The target was the DNA-directed RNA polymerase sigma-70 factor from Cytophagales, or possibly one domain of it.

Target sequence: MNQPLERDFEQYLEHYERMISKVARIYSHDQEGQKDLIQEIVLQLWRAFPKYEASKSTSTWTYRIALNVSISFLRKEKSRREGEESYRQEWPVYSSPPTDNDERIEQLYRFMDQVKSTDKALLLLLLEGFKNKEIASIMGISTSLVSTKIFRIKEQLKVYFESLNQ

Starting minibinder sequence: MTEEEKDAFHDYMMRRFEEKADAILEKAEKRLDKEGNEERKELLRDVKDLLKLFFKILISDEYNKEESEKYEKIVLDLFEFIASN

A model of the two together, with the target as the first chain:
Amino acid sequence: MNQPLERDFEQYLEHYERMISKVARIYSHDQEGQKDLIQEIVLQLWRAFPKYEASKSTSTWTYRIALNVSISFLRKEKSRREGEESYRQEWPVYSSPPTDNDERIEQLYRFMDQVKSTDKALLLLLLEGFKNKEIASIMGISTSLVSTKIFRIKEQLKVYFESLNQ
Amino acid sequence: MTEEEKDAFHDYMMRRFEEKADAILEKAEKRLDKEGNEERKELLRDVKDLLKLFFKILISDEYNKEESEKYEKIVLDLFEFIASN
Repeated sequence: MNQPLERDFEQYLEHYERMISKVARIYSHDQEGQKDLIQEIVLQLWRAFPKYEASKSTSTWTYRIALNVSISFLRKEKSRREGEESYRQEWPVYSSPPTDNDERIEQLYRFMDQVKSTDKALLLLLLEGFKNKEIASIMGISTSLVSTKIFRIKEQLKVYFESLNQ
Repeated sequence: MTEEEKDAFHDYMMRRFEEKADAILEKAEKRLDKEGNEERKELLRDVKDLLKLFFKILISDEYNKEESEKYEKIVLDLFEFIASN
């Protein structure tokens, strides 16, 4: 392996390691899946790194690869879980039987599990502060479709949160 | 409203939300430190991040201050309920 390329990749990876971990947390259901997903993202970034053109946005390039890997991973996990019916109904529960507080946390994560894989990418990019044009470029969709997806998610969230206001 | 005024309003509402959410989290983390419950602290940080995202979406294309404050209250009340374990 070429040492200058390996050092360049290690520096790049240090810069993006927090982002990679955040993506993996959103697209995995447990700590073991998160570790597996991180490893796959890093592998695909390494494979693509020699062909990466420095004149392009590094963050856009990184998010595009990380999200594509993560979407594929989530689809494989959903297919596996559906084939194993006994595992499909489990929520990510961190410790003990639900209390009222834990029930609310489960409802939040249940909402996230129901969001389509591509819409999860949109949510992550919004959280990271990307503008609609940048999101459209990263996701490979039109800016108008980005706006439509945000509106749909907003309407779903309104229903959920207004039910809590009695 | 100009686009600059729209962005300033949303930045204000998001900063305001984050300050209030951080206050709720800090109070819970002090309690959880006494109990030695690091797992719950990490969970609450993740929940705060998720609720911040949801609030950002709820106020997208919303420029009425009263409507935005309605959602701010609803989301922060939920976080306070979750954090008051």

All structures and changes in binding described here were predicted by computation, and none was observed experimentally.

Round 1 made the substitution L51A in the binder's second helix, where Leu51 had packed against target Leu108 and Phe161. Predicted binding was on a par with that of the parent, the best design so far, which was retained. Ala51 made no stable target contact, suggesting that a large side chain was dispensable here.

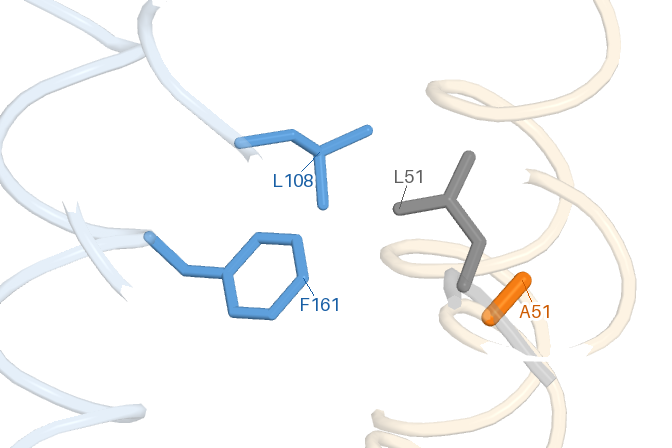
L51A near target Leu108 and Phe161, with the old side chain in gray, the new one in orange and target residues in blue. In every panel, a dashed line is a polar contact in that particular model; the text follows the consensus of the predictions, so the two can differ.

Round 2 combined V47L, L51W and F54L in helix 2. Binder Val47 had touched target Ile105, Leu51 had touched Leu108 and Phe161, and Phe54 had sat among Leu108, Phe111, Met112, Leu157 and Phe161. Predicted affinity fell sharply, and the parent was kept. The variant could not be placed reliably on the target. Removing the ring from that hydrophobic cluster or crowding it with tryptophan may have been responsible.

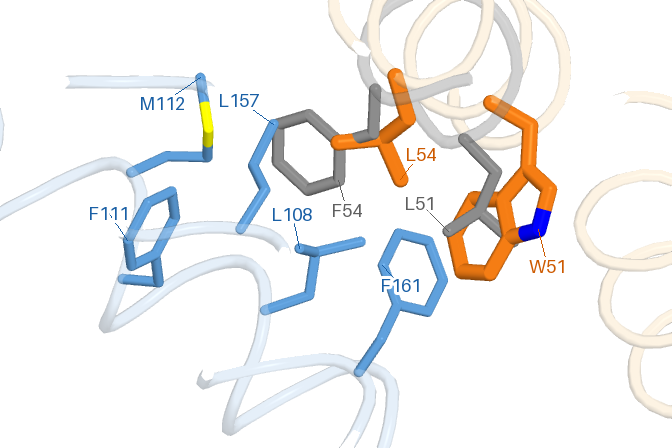
F54L and L51W with target Leu108, Phe111, Met112, Leu157 and Phe161.

Round 3 introduced L50G, I57F and F81Y. Binder Leu50 had packed on target Leu108 and Met112, and Ile57 on Leu123, Leu126, Ile153, Lys154 and Leu157. In helix 3, binder Phe81 had lain against target Asp100, Asn101 and Arg104. The substitutions were expected to lower affinity greatly and were discarded. No dependable binding mode emerged. Glycine removes packing and destabilizes helices, and a ring might not fit the enclosed site at position 57, but neither effect was isolated.

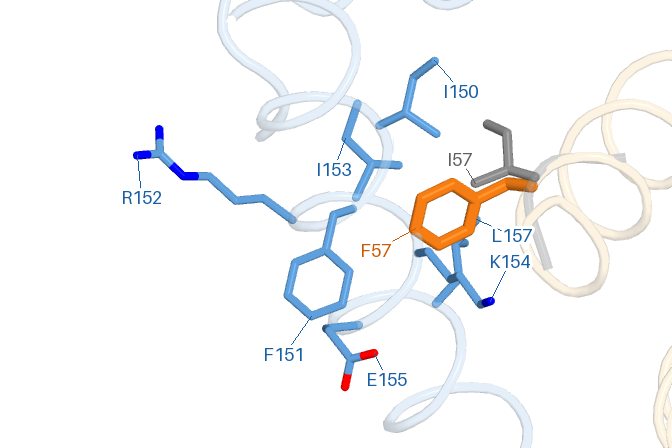
I57F, laid onto the parent's pose, with target Ile150 through Glu155 and Leu157.

Round 4 tested E42Q, L50F and S60A in helix 2. Binder Glu42 had no persistent target contact, Leu50 lay on target Leu108 and Met112, and Ser60 formed a backbone hydrogen bond with target Lys154. The computed result was a gain in binding, and the variant became the parent. Binder Phe50 kept both contacts and added target Tyr109, Gln42 grazed target Arg25, and Ala60 preserved the hydrogen bond. Binder Leu43 also reached target Tyr109, and binder Asp49 reached target Leu127. Fuller coverage of the hydrophobic surface by the ring was a plausible cause, although credit could not be divided among the three.

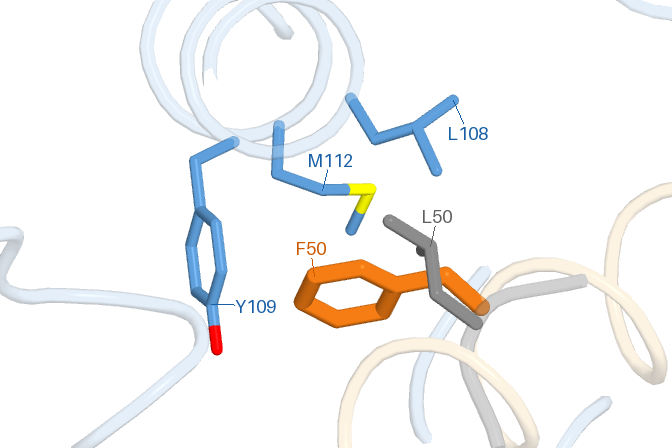
L50F with target Leu108, Tyr109 and Met112.

Round 5 comprised K52W, K56F and Y71D. Binder Lys52 had brushed target Leu127, Lys56 had hydrogen-bonded to the backbone of target Leu126, and Tyr71, in helix 3, had lightly touched target Lys158. Predicted affinity went down, so the parent stood. Binder Trp52 packed on target Leu126 and Leu127 and Phe56 on Leu126, while Asp71 had no lasting contact. The added packing may not have repaid the loss of the hydrogen bond and the tyrosine ring.

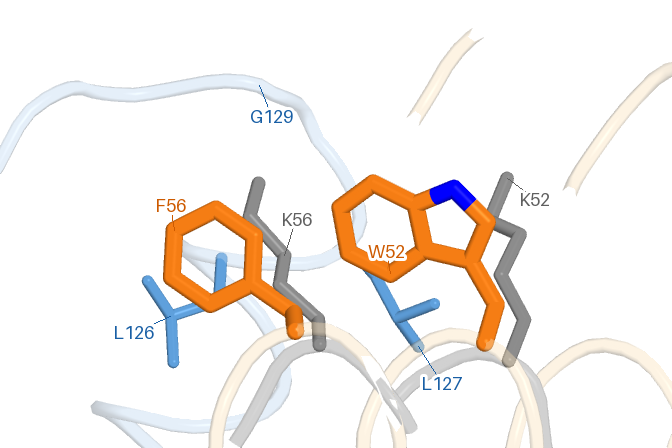
K56F and K52W with target Leu126, Leu127 and Gly129.

Round 6 made D46N, E62M and N85D. Binder Asp46, in helix 2, had packed against target Arg25 and formed a salt bridge with it. The binder's loop residue Glu62 and terminal Asn85 had only skimmed target Lys154 and Asn101, respectively. These changes were expected to weaken binding severely and were dropped. Binder Asn46 hydrogen-bonded to target Tyr109 instead, Met62 lost contact, and Asp85 stayed marginal. Neutralizing position 46 may have been costly, even though binder Asp49 took over the pairing with target Arg25.

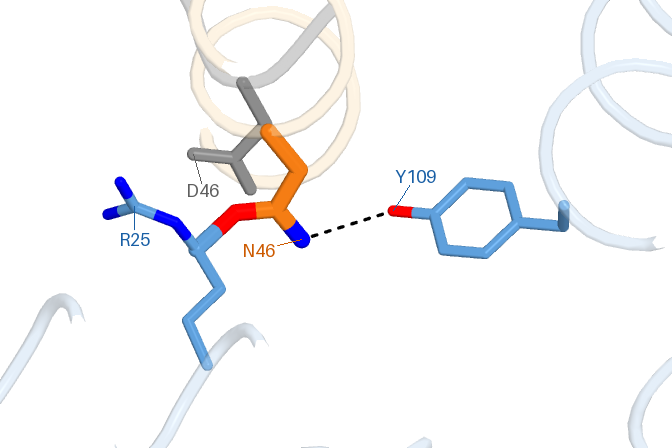
D46N with target Arg25 and Tyr109.

Round 7 combined A60T, I74M and F81E. Binder Ala60 had made the backbone hydrogen bond to target Lys154, Ile74 in helix 3 had touched target Phe161, and Phe81 had rested on target Asp100, Asn101 and Arg104. Modelled binding roughly matched that of the parent, which was retained. Binder Thr60 kept its bond and reached target Ile150, Met74 still touched Phe161, and Glu81 formed a salt bridge with Arg104. These gains possibly offset the lost ring and a lost backbone hydrogen bond between binder Ile82 and target Asn101.

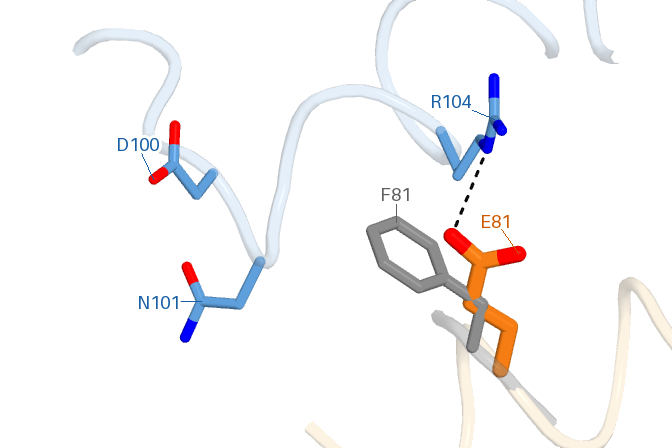
F81E with target Asp100, Asn101 and Arg104.

Round 8 tested N85K alone, at the terminal residue that just reached target Asn101. Predicted affinity stayed about the same, and the substitution was not adopted. Binder Lys85 packed on target Thr99 and Asn101, and binder Asp49 paired with target Lys22, but the hydrogen bond from binder Ile82 to target Asn101 disappeared. These peripheral changes may have cancelled out.

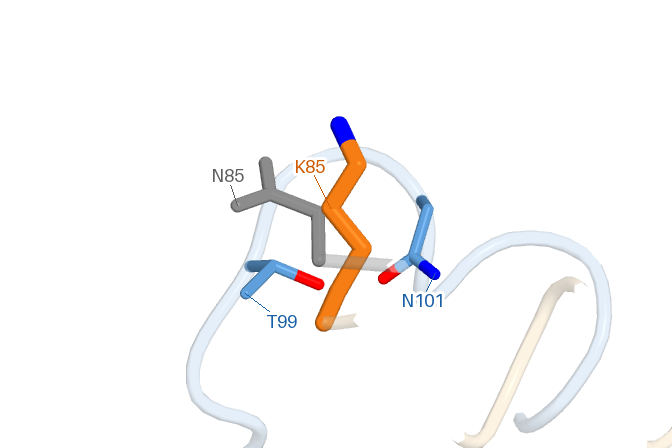
N85K with target Thr99 and Asn101.

Round 9 introduced V47T, L51V and K56Y. Binder Val47 had contacted target Ile105, Leu51 had contacted target Leu108, and Lys56 had bonded to the backbone of target Leu126. The set was expected to reduce affinity greatly and was rejected. All three new side chains met the target only lightly, and the salt bridge from binder Arg40 to target Asp102 was lost. Since alanine had been tolerated at position 51, reduced size there was an unlikely explanation. The missing polar bonds, or the poor helix propensity of threonine and valine, may have mattered more.

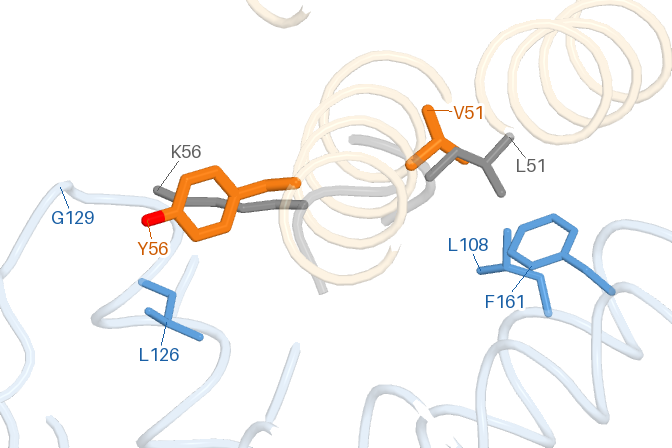
K56Y and L51V with target Leu108, Leu126, Gly129 and Phe161.

Round 10 comprised L43M, D46W and E62Q. Binder Leu43, in helix 2, had packed on target Ile105 and Tyr109, Asp46 had paired with target Arg25, and Glu62 had grazed target Lys154. The computed result was a loss of binding relative to the parent, which was kept. Binder Met43 only brushed target Ser95, Trp46 lay on target Arg25 and Ile26 without a salt bridge, and Gln62 made no stable contact. Binder Phe50 moved from target Tyr109 and Met112 to Ile26 and Leu127, and binder Arg40 lost target Asp102. Bulk at position 46 may have displaced neighboring contacts while giving up a charge pair.

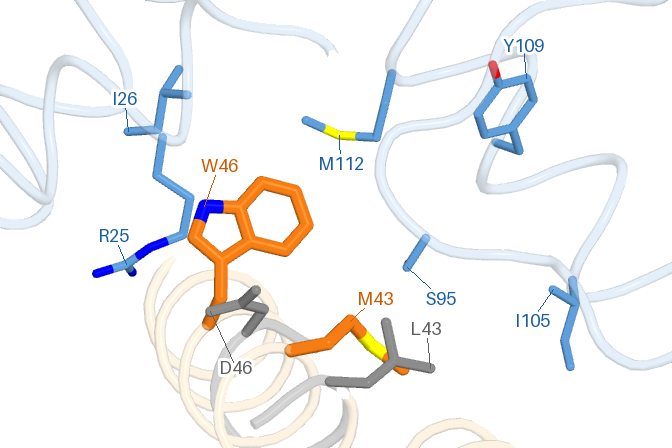
D46W and L43M with target Arg25, Ile26, Ser95, Ile105, Tyr109 and Met112.

Round 11 made D49E in helix 2, where the aspartate had packed on target Leu127. Predicted affinity declined, leaving the parent in place. Binder Glu49 scarcely touched that leucine, and the contact with target Leu108 passed from binder Leu51 to Val47. As the charge was unchanged, the shorter side chain probably fitted better.

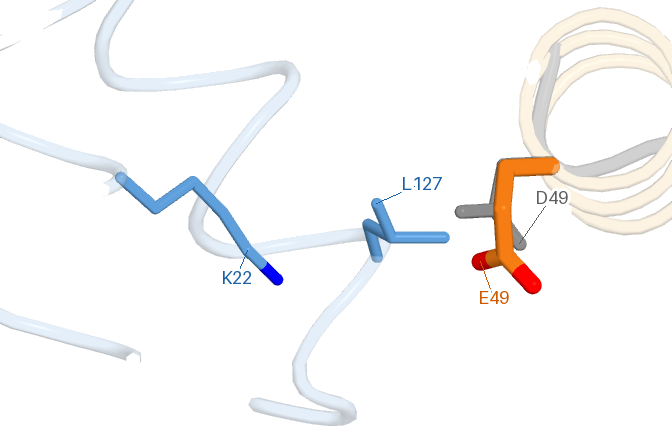
D49E with target Lys22 and Leu127.

Round 12 tested L53I in helix 2, where the leucine had packed on target Leu123, Leu126 and Leu127. The substitution was expected to raise affinity and was carried forward as the new parent. Binder Ile53 kept target Leu123 and Leu127 but not Leu126. Elsewhere, binder Phe50 reached target Ile26, and binder Asp61 formed a salt bridge with target Lys154. That bridge had also appeared in unsuccessful variants, so a better fit of the β-branched side chain seemed the likelier cause.

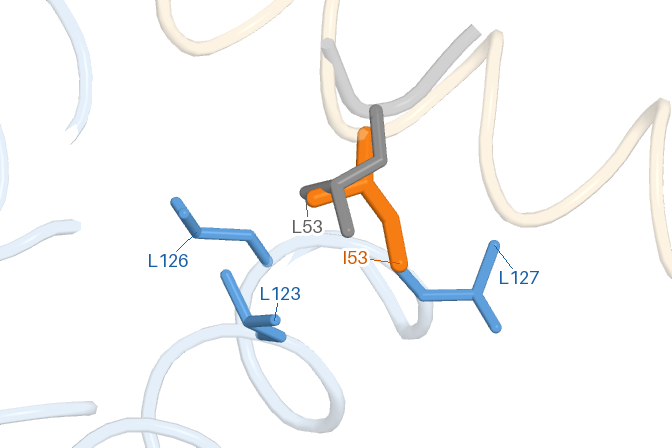
L53I with target Leu123, Leu126 and Leu127.

Round 13 applied N85K to this parent, in which Asn85 still only skimmed target Asn101. Modelled binding showed a large loss, and the parent was retained. Binder Lys85 grazed target Asp100, and the binder shifted on the target. It lost the salt bridges from its Asp11 and Arg40 to target Lys131 and Asp102, respectively, as well as the packing of its Leu43 on target Ile105. The local contacts did not explain why a previously neutral substitution had this effect.

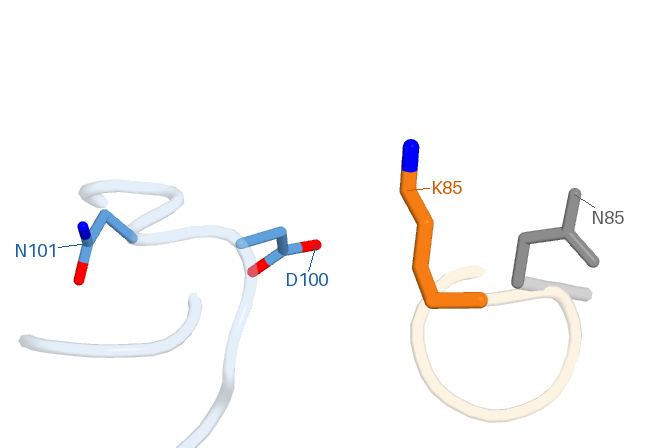
N85K with target Asp100 and Asn101.

Round 14 combined L43G, I57L and N85Y. Binder Leu43 had packed on target Pro92, Tyr94, Ile105 and Tyr109, Ile57 on target Leu126, Ile153, Lys154 and Leu157, and Asn85 lightly on target Asn101. Predicted affinity dropped steeply, and the variant was discarded. Its position on the target was uncertain. Glycine would have vacated a hydrophobic patch and loosened helix 2, although the other substitutions could have contributed.

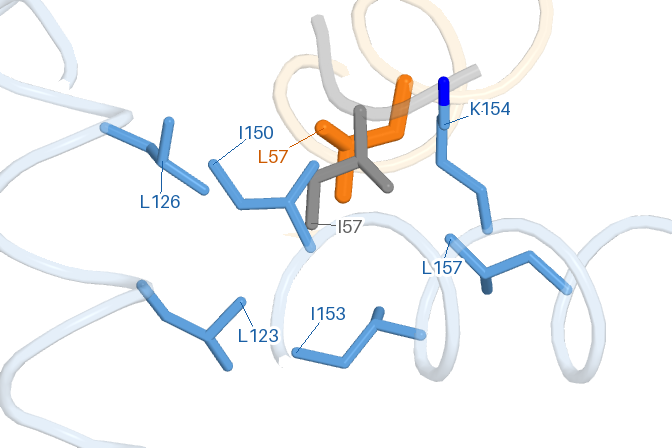
I57L with target Leu123, Leu126, Ile150, Ile153, Lys154 and Leu157.

Round 15 introduced I53R, F54I and L78Y. Binder Ile53 had touched target Leu123 and Leu127, Phe54 had filled the target cluster around Phe111, and Leu78, in helix 3, had packed on target Arg104, Phe161 and Leu164. The substitutions were expected to lower affinity greatly and were not kept. In a shifted pose, binder Arg53 left target Leu123 and paired with Glu128, Ile54 retained only target Phe161, and Tyr78 added a hydrogen bond to the backbone of target Arg104. The new polar bonds probably could not replace the lost hydrophobic packing.

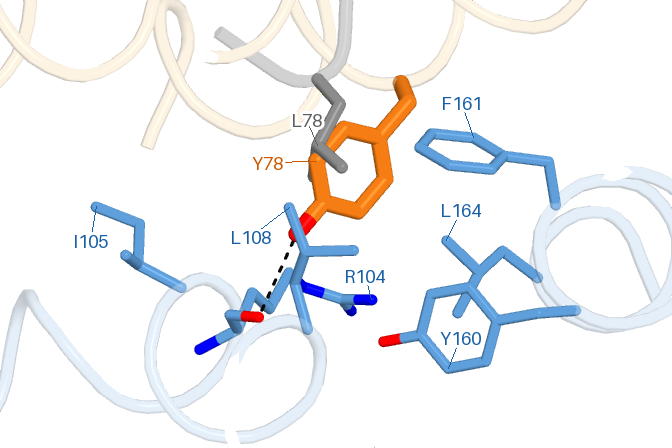
L78Y with target Arg104, Ile105, Leu108, Tyr160, Phe161 and Leu164.

The best design was the round 12 variant, carrying E42Q, L50F, L53I and S60A. Its interface was modelled with confidence, and its predicted binding was far better than that of the starting design.

Final sequence: MTEEEKDAFHDYMMRRFEEKADAILEKAEKRLDKEGNEERKQLLRDVKDFLKIFFKILIADEYNKEESEKYEKIVLDLFEFIASN

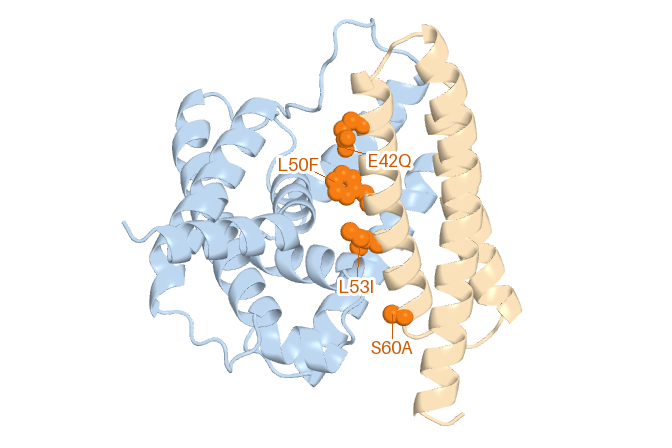
The final complex, with the target in pale blue, the binder in pale orange and side chains differing from the start as orange spheres.

Overall, the predictions favored a hydrophobic face on binder helix 2. It placed leucine at position 43 against target Ile105 and Tyr109, phenylalanines at 50 and 54 along the target surface around Leu108 and Met112, and isoleucines at 53 and 57 against the target's Leu123 to Leu127 and Ile153 to Leu157 segments. Binder Leu58, Ile74, Val75 and Leu78 covered target Phe161. At the rim, the favored residues were aspartate at 46 for target Arg25, aspartate rather than glutamate at 49, and lysine at 56 for the backbone of target Leu126, with binder Arg40 pairing with target Asp102. Binder position 51 tolerated alanine, and positions 60, 74 and 81 accepted a joint change.

The predictions disfavored glycine in helix 2, smaller side chains at 54, replacement of Ile57, arginine at 53, aromatic rings at 56 and removal of the charge at 46, although each was tested only alongside other substitutions. Lysine at 85 was at best neutral for predicted binding, and its effect depended on the parent.